Researcher: The surface this nanobody covers is a stretch of helix and the loop after it, near the start of a putative pterin-4-alpha-carbinolamine dehydratase from Flavobacteriales.

The target sequence is: MNRLLSEEEVNQELKKISSSWNIKSKFLERQFVFKNFNDAFNFMKLVSVKCEDLNHHPKWTNVYNKVSVELYTHDLDGLTKKDFELCSFMDETFDKN

The starting nanobody is: QVQLQESGGGLVQAGGSLRLSCAASGRTSSINAYGWYRQAPGKEREFVATINSKDITRYADSVKGRFTISRDNAKNTVYLQMNSLKPEDTAVYYCAAMTKKLRYILRNQEAYNYWGQGTQVTVSS

How do they meet?

Modeller: All structures and outcomes here are computed, with no laboratory measurement behind them. Numbering runs sequentially along each chain, not by an antibody scheme. The binder's I56 in CDR2 and R103, Y104 and I105 in CDR3 face the helix. Its R58 in CDR2, L106, R107 and N108 in CDR3, and framework residues F47, D61 and K64 meet the loop. This is our first working design.

Researcher: How do T57R and R58I together affect recognition of the target?

Modeller: Predicted recognition suffers. In CDR2, T57 grazes target K15, while R58 rests against target S19 and hydrogen-bonds to the W21 backbone. Isoleucine's side chain cannot make that bond, but the variant has no reliable placement, and neither mutation can be blamed alone.

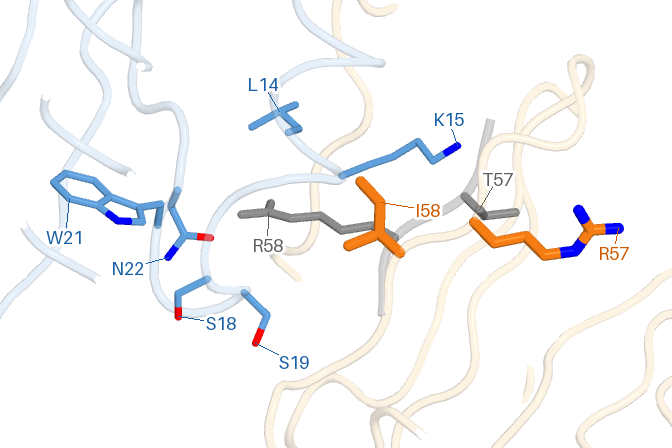
T57R and R58I near target K15, S19 and W21, with old side chains gray, new ones orange and target residues blue. The close-ups each come from a single predicted structure, whose polar contacts are dashed; only those that persist from model to model count as bonds in the text.

Researcher: Does T57L alone push the expected affinity up or down?

Modeller: Down, and the predicted docking becomes uncertain. Threonine's faint contact with target K15 does little to explain the loss.

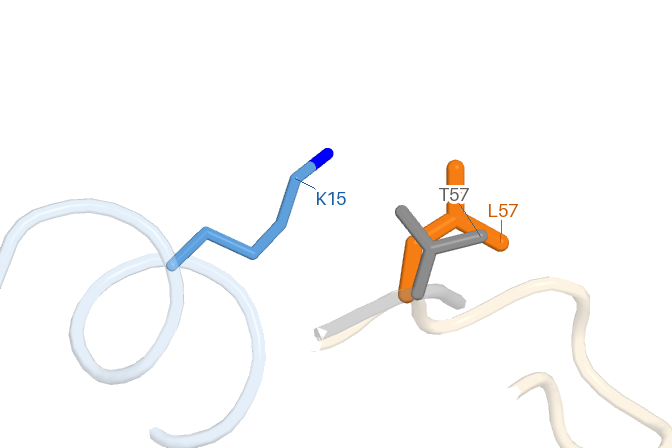
T57L beside target K15, with the variant laid onto the earlier design's pose.

Researcher: After R58Q, does predicted binding go down?

Modeller: Yes, it goes down, with no dependable pose to inspect. Glutamine can donate hydrogen bonds, but it is shorter and uncharged, so it may serve the target's W21 backbone less well.

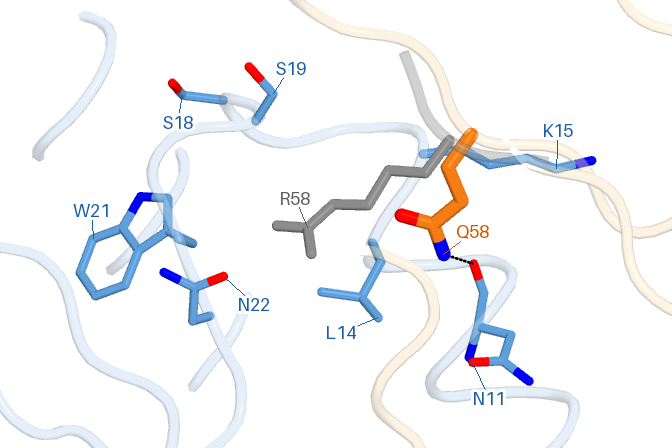
R58Q among target residues including L14, S18, S19 and W21.

Researcher: What do R103S and L106T do to recognition?

Modeller: It is predicted to suffer. In CDR3, R103 lies against target E7 and forms a salt bridge with it, while L106 leans on target N22. Serine lacks the reach and charge for that bridge, a possible cause, though the mutations come together and the new contacts are uncertain.

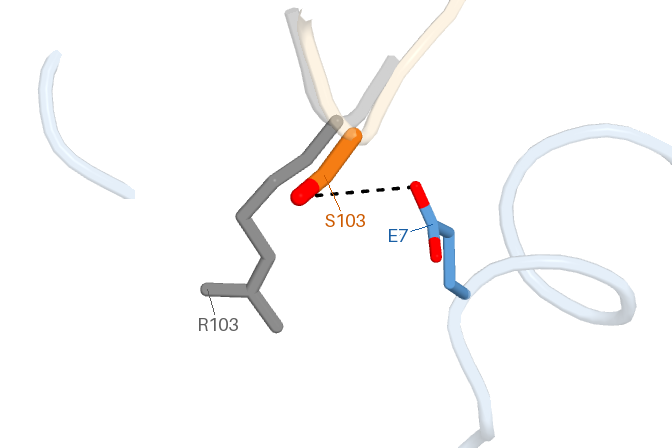
R103S beside target E7.

Researcher: Which way does Y104K move the modelled affinity?

Modeller: Down. This CDR3 tyrosine nestles against target E7, V10 and I23. The variant cannot be placed with confidence, but a charged, flexible lysine is probably a poor substitute for a ring covering valine and isoleucine.

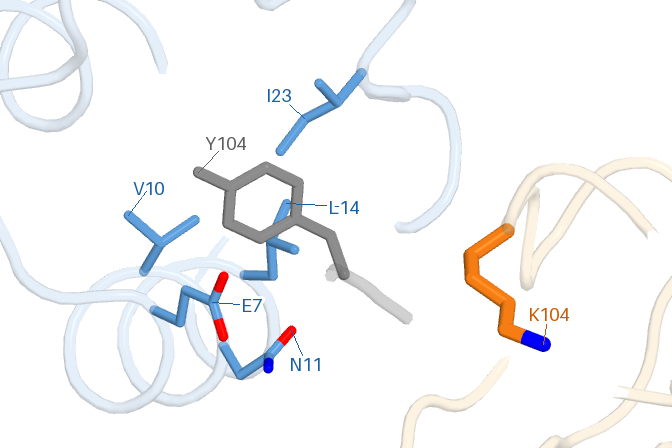
Y104K near target E7, V10 and I23, overlaid on the earlier design's pose.

Researcher: Does R107P lower predicted binding?

Modeller: No, it rises instead, and R107P enters the working design. The CDR3 arginine contacts target S20 and hydrogen-bonds to the S19 and S20 backbone, whereas proline only brushes S19. Those contacts don't explain a gain; proline's restricted backbone may hold CDR3 in a useful shape. In this design, binder R58 lies against target L14 and bonds to the S18 and W21 backbone, and binder L106 rests on target I23.

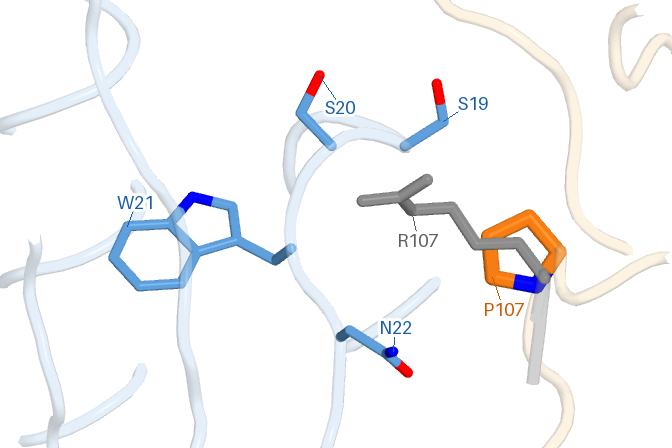
R107P beside target S19, S20, W21 and N22.

Researcher: How does recognition respond to R58F with L106F?

Modeller: It suffers badly in the prediction, and no clear binding arrangement emerges. Phenylalanine at 58 cannot supply arginine's hydrogen bonds, and at 106 it might crowd target I23. This pair cannot separate the two effects.

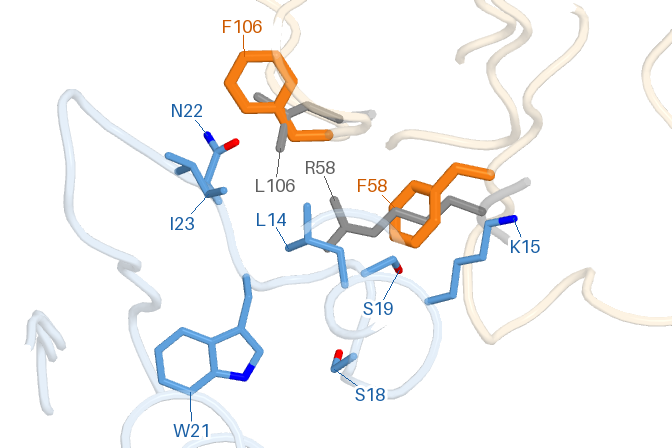
R58F and L106F near target L14, S18, W21 and I23.

Researcher: Is expected affinity higher or lower with R58F and I105L?

Modeller: Much lower, again without a trustworthy predicted pose. In CDR3, I105 contacts target N11 and hydrogen-bonds to it through its own backbone. Leucine could in principle keep that bond, so suspicion falls on the shared R58F.

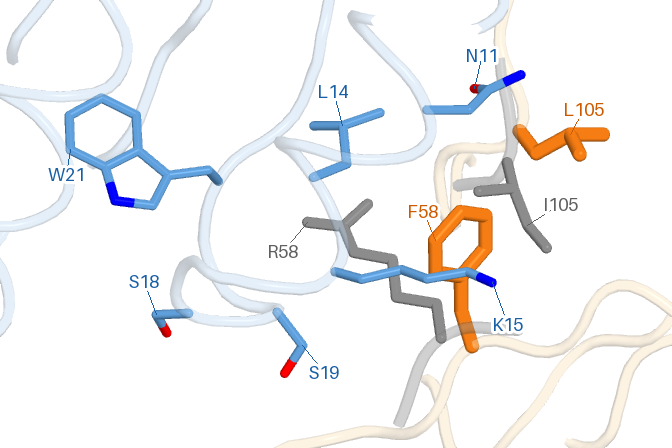
R58F and I105L near target N11, L14, S18 and W21.

Researcher: With R58F by itself, does computed binding fall?

Modeller: Yes, steeply, so this mutation is enough for a large predicted loss. Its geometry is unresolved, but a ring that might suit target L14 apparently cannot replace hydrogen bonds to the loop.

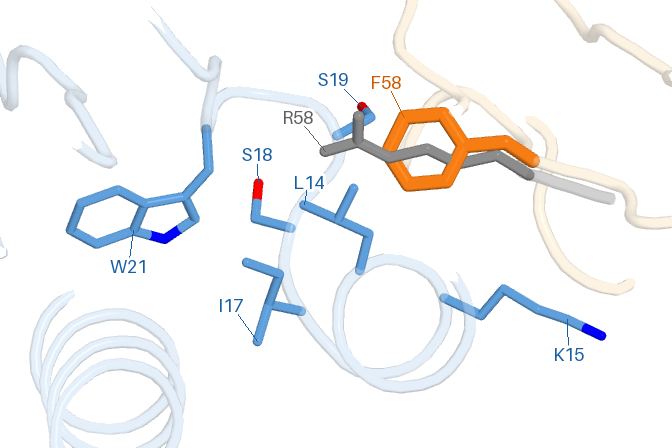
R58F among target residues including L14, S18 and W21.

Researcher: What is the effect of R58L on recognition?

Modeller: Predicted recognition suffers greatly. Leucine only skims target L14 and K15, and the bonds to the S18 and W21 backbone are gone. Binder R103 also loses its backbone hydrogen bond to target N11, suggesting that R58 helps seat CDR3 as well.

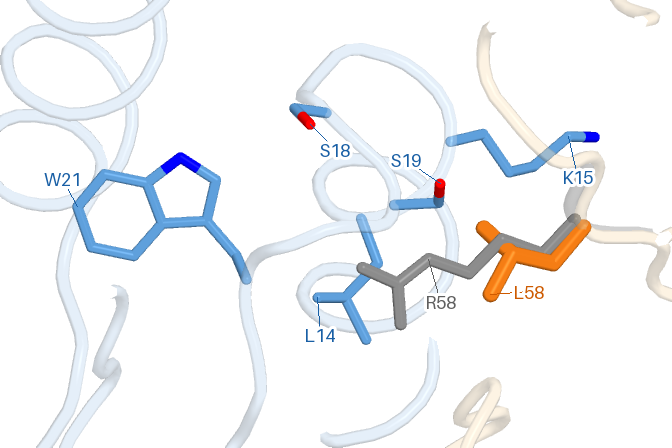
R58L near target L14, K15, S18 and W21.

Researcher: Does Y104G send the modelled affinity up or down?

Modeller: Far down, with the binder's position left in doubt. Glycine removes the ring covering target E7, V10 and I23 and may loosen CDR3. Together with the lysine result, this suggests that the patch needs a broad, largely nonpolar side chain.

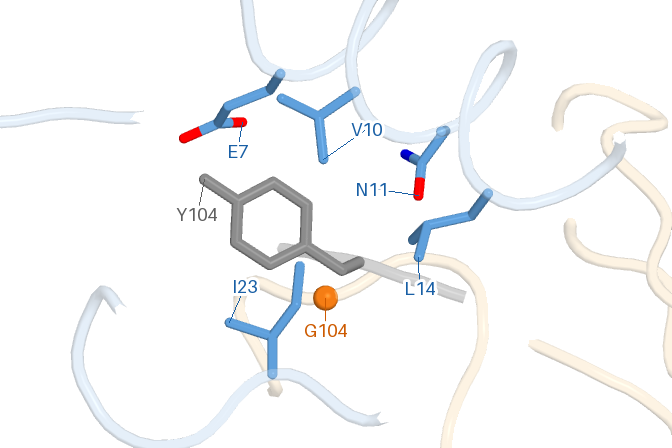
Y104G near target E7, V10 and I23, superimposed on the earlier design's pose.

Researcher: After I56N, is binding expected to drop?

Modeller: No, it is predicted to rise, and I56N joins R107P in the working design. Isoleucine sits against target N11, whereas asparagine hydrogen-bonds to target E8 and Q12. This side of the helix is polar, which plausibly suits an amide better than a hydrocarbon.

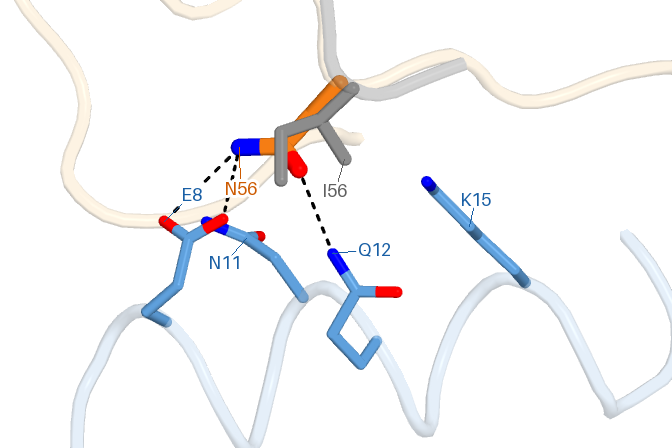
I56N beside target E8, N11, Q12 and K15.

Researcher: How does P107N affect recognition?

Modeller: Predicted recognition looks essentially the same, so proline stays. Asparagine trades light contact with target S19 and W21 for a hydrogen bond to the S19 backbone, and binder R58 shifts from target L14 to S19. Since asparagine does as well, rigidity cannot be the whole account of R107P; removing the long, charged arginine may matter more.

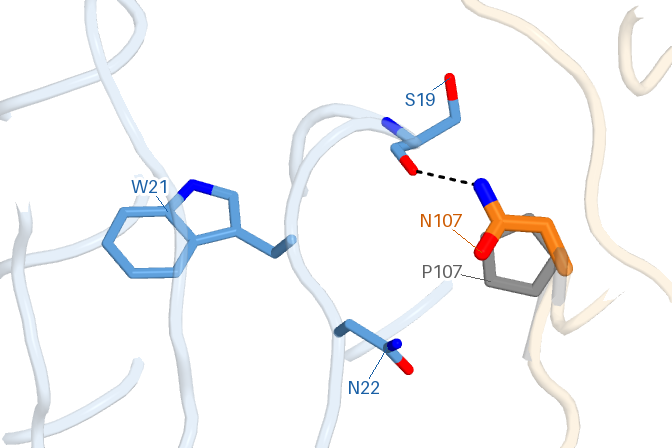
P107N beside target S19, W21 and N22.

Researcher: Does R103N raise or lower the computed affinity?

Modeller: It lowers it sharply. The binder's backbone at 103 still bonds to target N11 and now to E7 too, but the salt bridge and packing with E7 vanish. Binder K64 also loses its bond to the target's I17 backbone. New contacts with target L14, K15 and N22 do not compensate, suggesting that a long, positive side chain matters here.

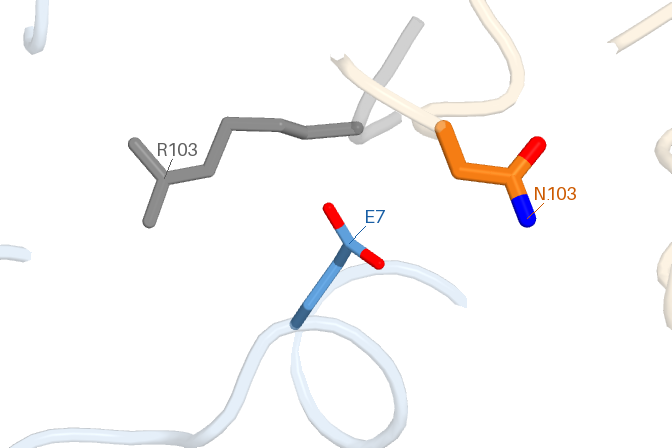
R103N beside target E7.

Researcher: Does predicted binding go down with N56Y and R58F?

Modeller: Yes, a long way, and the complex has no convincing arrangement. Both mutations replace side chains that hydrogen-bond to the target, at the helix and loop respectively. R58F is already damaging alone, so this says little about tyrosine at 56.

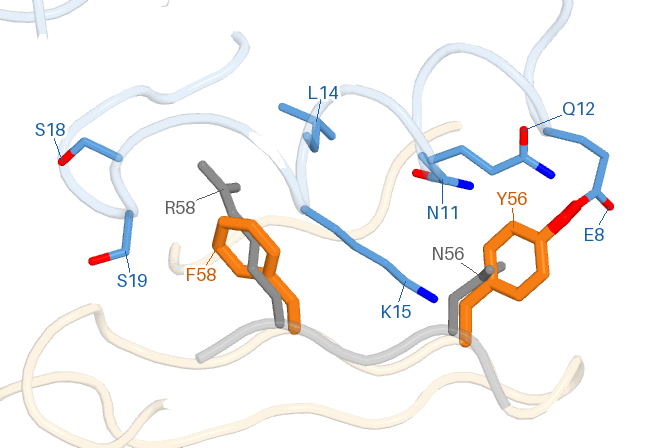
N56Y and R58F near target E8, Q12, L14 and S18.

Researcher: What happens to recognition with R103K and L106T?

Modeller: It improves in the prediction, and both enter the working design. Lysine keeps the packing against target E7 and the backbone bond to N11, though not the salt bridge. Threonine exchanges leucine's contact with target I23 for a hydrogen bond to N22, while binder N108 loses its own bond there. Packing against target N11 passes from binder I105 to N56. Neither mutation earns the credit alone, but L106T also appears in the losing pair with R103S, hinting that serine is the trouble there, although the backgrounds differ.

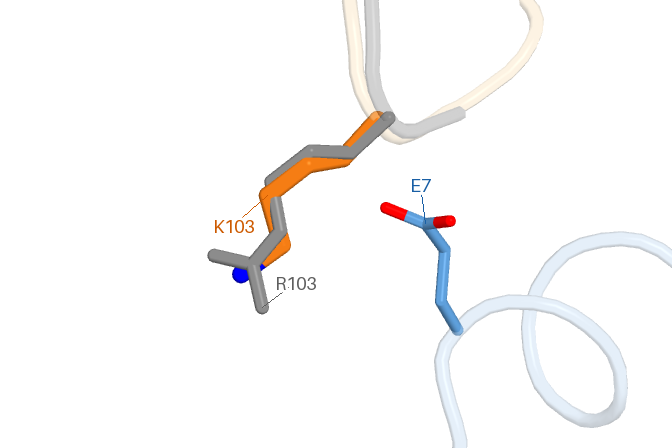
R103K beside target E7.

Researcher: Which direction does expected affinity take with N52E and T106S?

Modeller: Strongly down. In CDR2, N52 lightly meets target N11, whereas glutamate finds no lasting contact and may be repelled by the acidic helix. Serine only grazes target N22, losing threonine's hydrogen bond, perhaps because the missing methyl helps orient the hydroxyl. Binder N56 also loses its bond to target E8. Either mutation could be responsible.

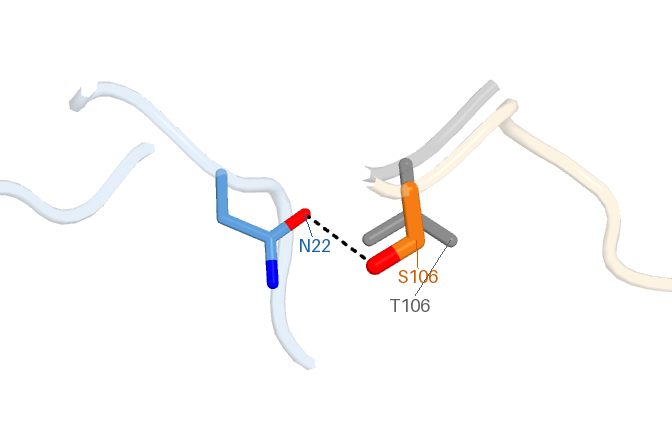
T106S beside target N22.

Researcher: Does N52L reduce modelled binding?

Modeller: Yes, it goes down. Leucine makes no consistent target contact, and binder N56 comes away from target N11, although the backbone of binder D55 gains a bond to target K15. N52 may matter mainly by shaping CDR2.

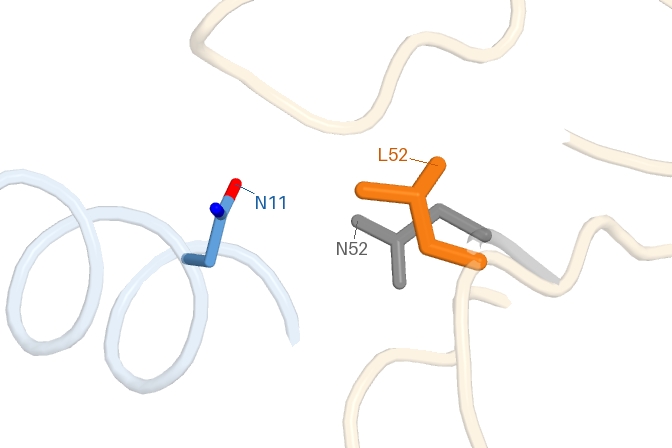
N52L beside target N11.

Researcher: How does recognition fare with N52D and R58K?

Modeller: It is predicted to suffer heavily, leaving no credible pose. Aspartate adds negative charge near the target helix. Lysine keeps arginine's charge but lacks the branched guanidinium group suited to bonding both target S18 and W21. Their separate costs are unknown.

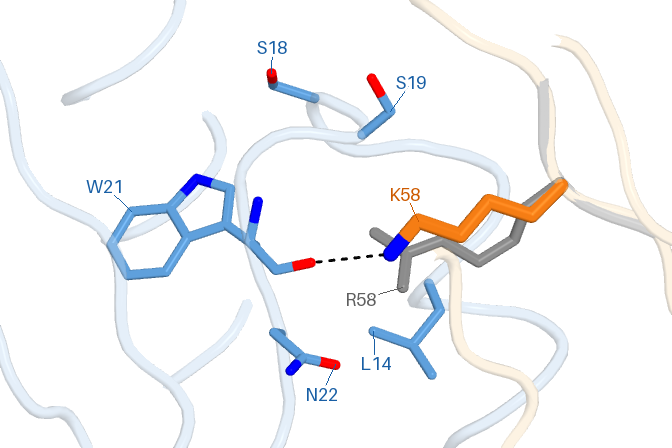
R58K among target residues including L14, S18 and W21.

Researcher: Which design comes out best overall?

Modeller: The one carrying I56N, R103K, L106T and R107P. Its predicted binding is far better than the start's, and its confidently modelled interface also includes a salt bridge from binder K54 to target E7.

Its sequence is: QVQLQESGGGLVQAGGSLRLSCAASGRTSSINAYGWYRQAPGKEREFVATINSKDNTRYADSVKGRFTISRDNAKNTVYLQMNSLKPEDTAVYYCAAMTKKLKYITPNQEAYNYWGQGTQVTVSS

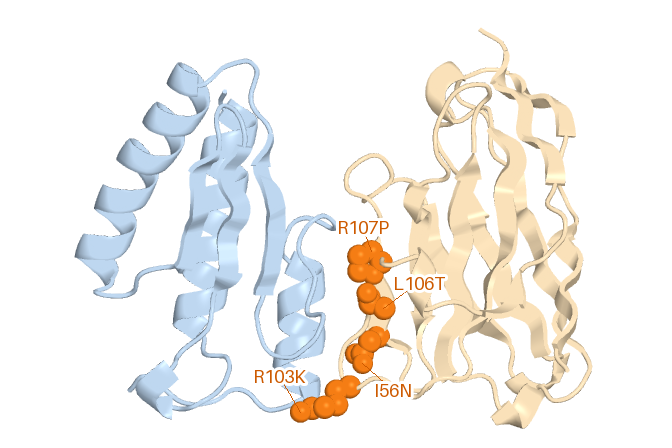
The final complex, with the target pale blue, the binder pale orange and side chains that differ from the start as orange spheres.

Researcher: What does this target want from a binder?

Modeller: The predictions favor arginine at binder position 58, lying against target L14 and bonding to the loop backbone, and tyrosine at 104, covering target E7, V10 and I23. They favor a long, positive side chain at 103 beside target E7, with the backbone of 103 and 105 holding target N11. Framework residues F47, D61 and K64 meet the loop, though no variant tests them.

Around that core, the predictions prefer compact residues: asparagine at 56 for the polar helix, asparagine retained at 52, proline or asparagine at 107, and, alongside K103, threonine at 106 for target N22. They argue against replacing R58, removing the Y104 ring, putting a short neutral residue at 103, keeping arginine at 107, or placing leucine at 52 or 57.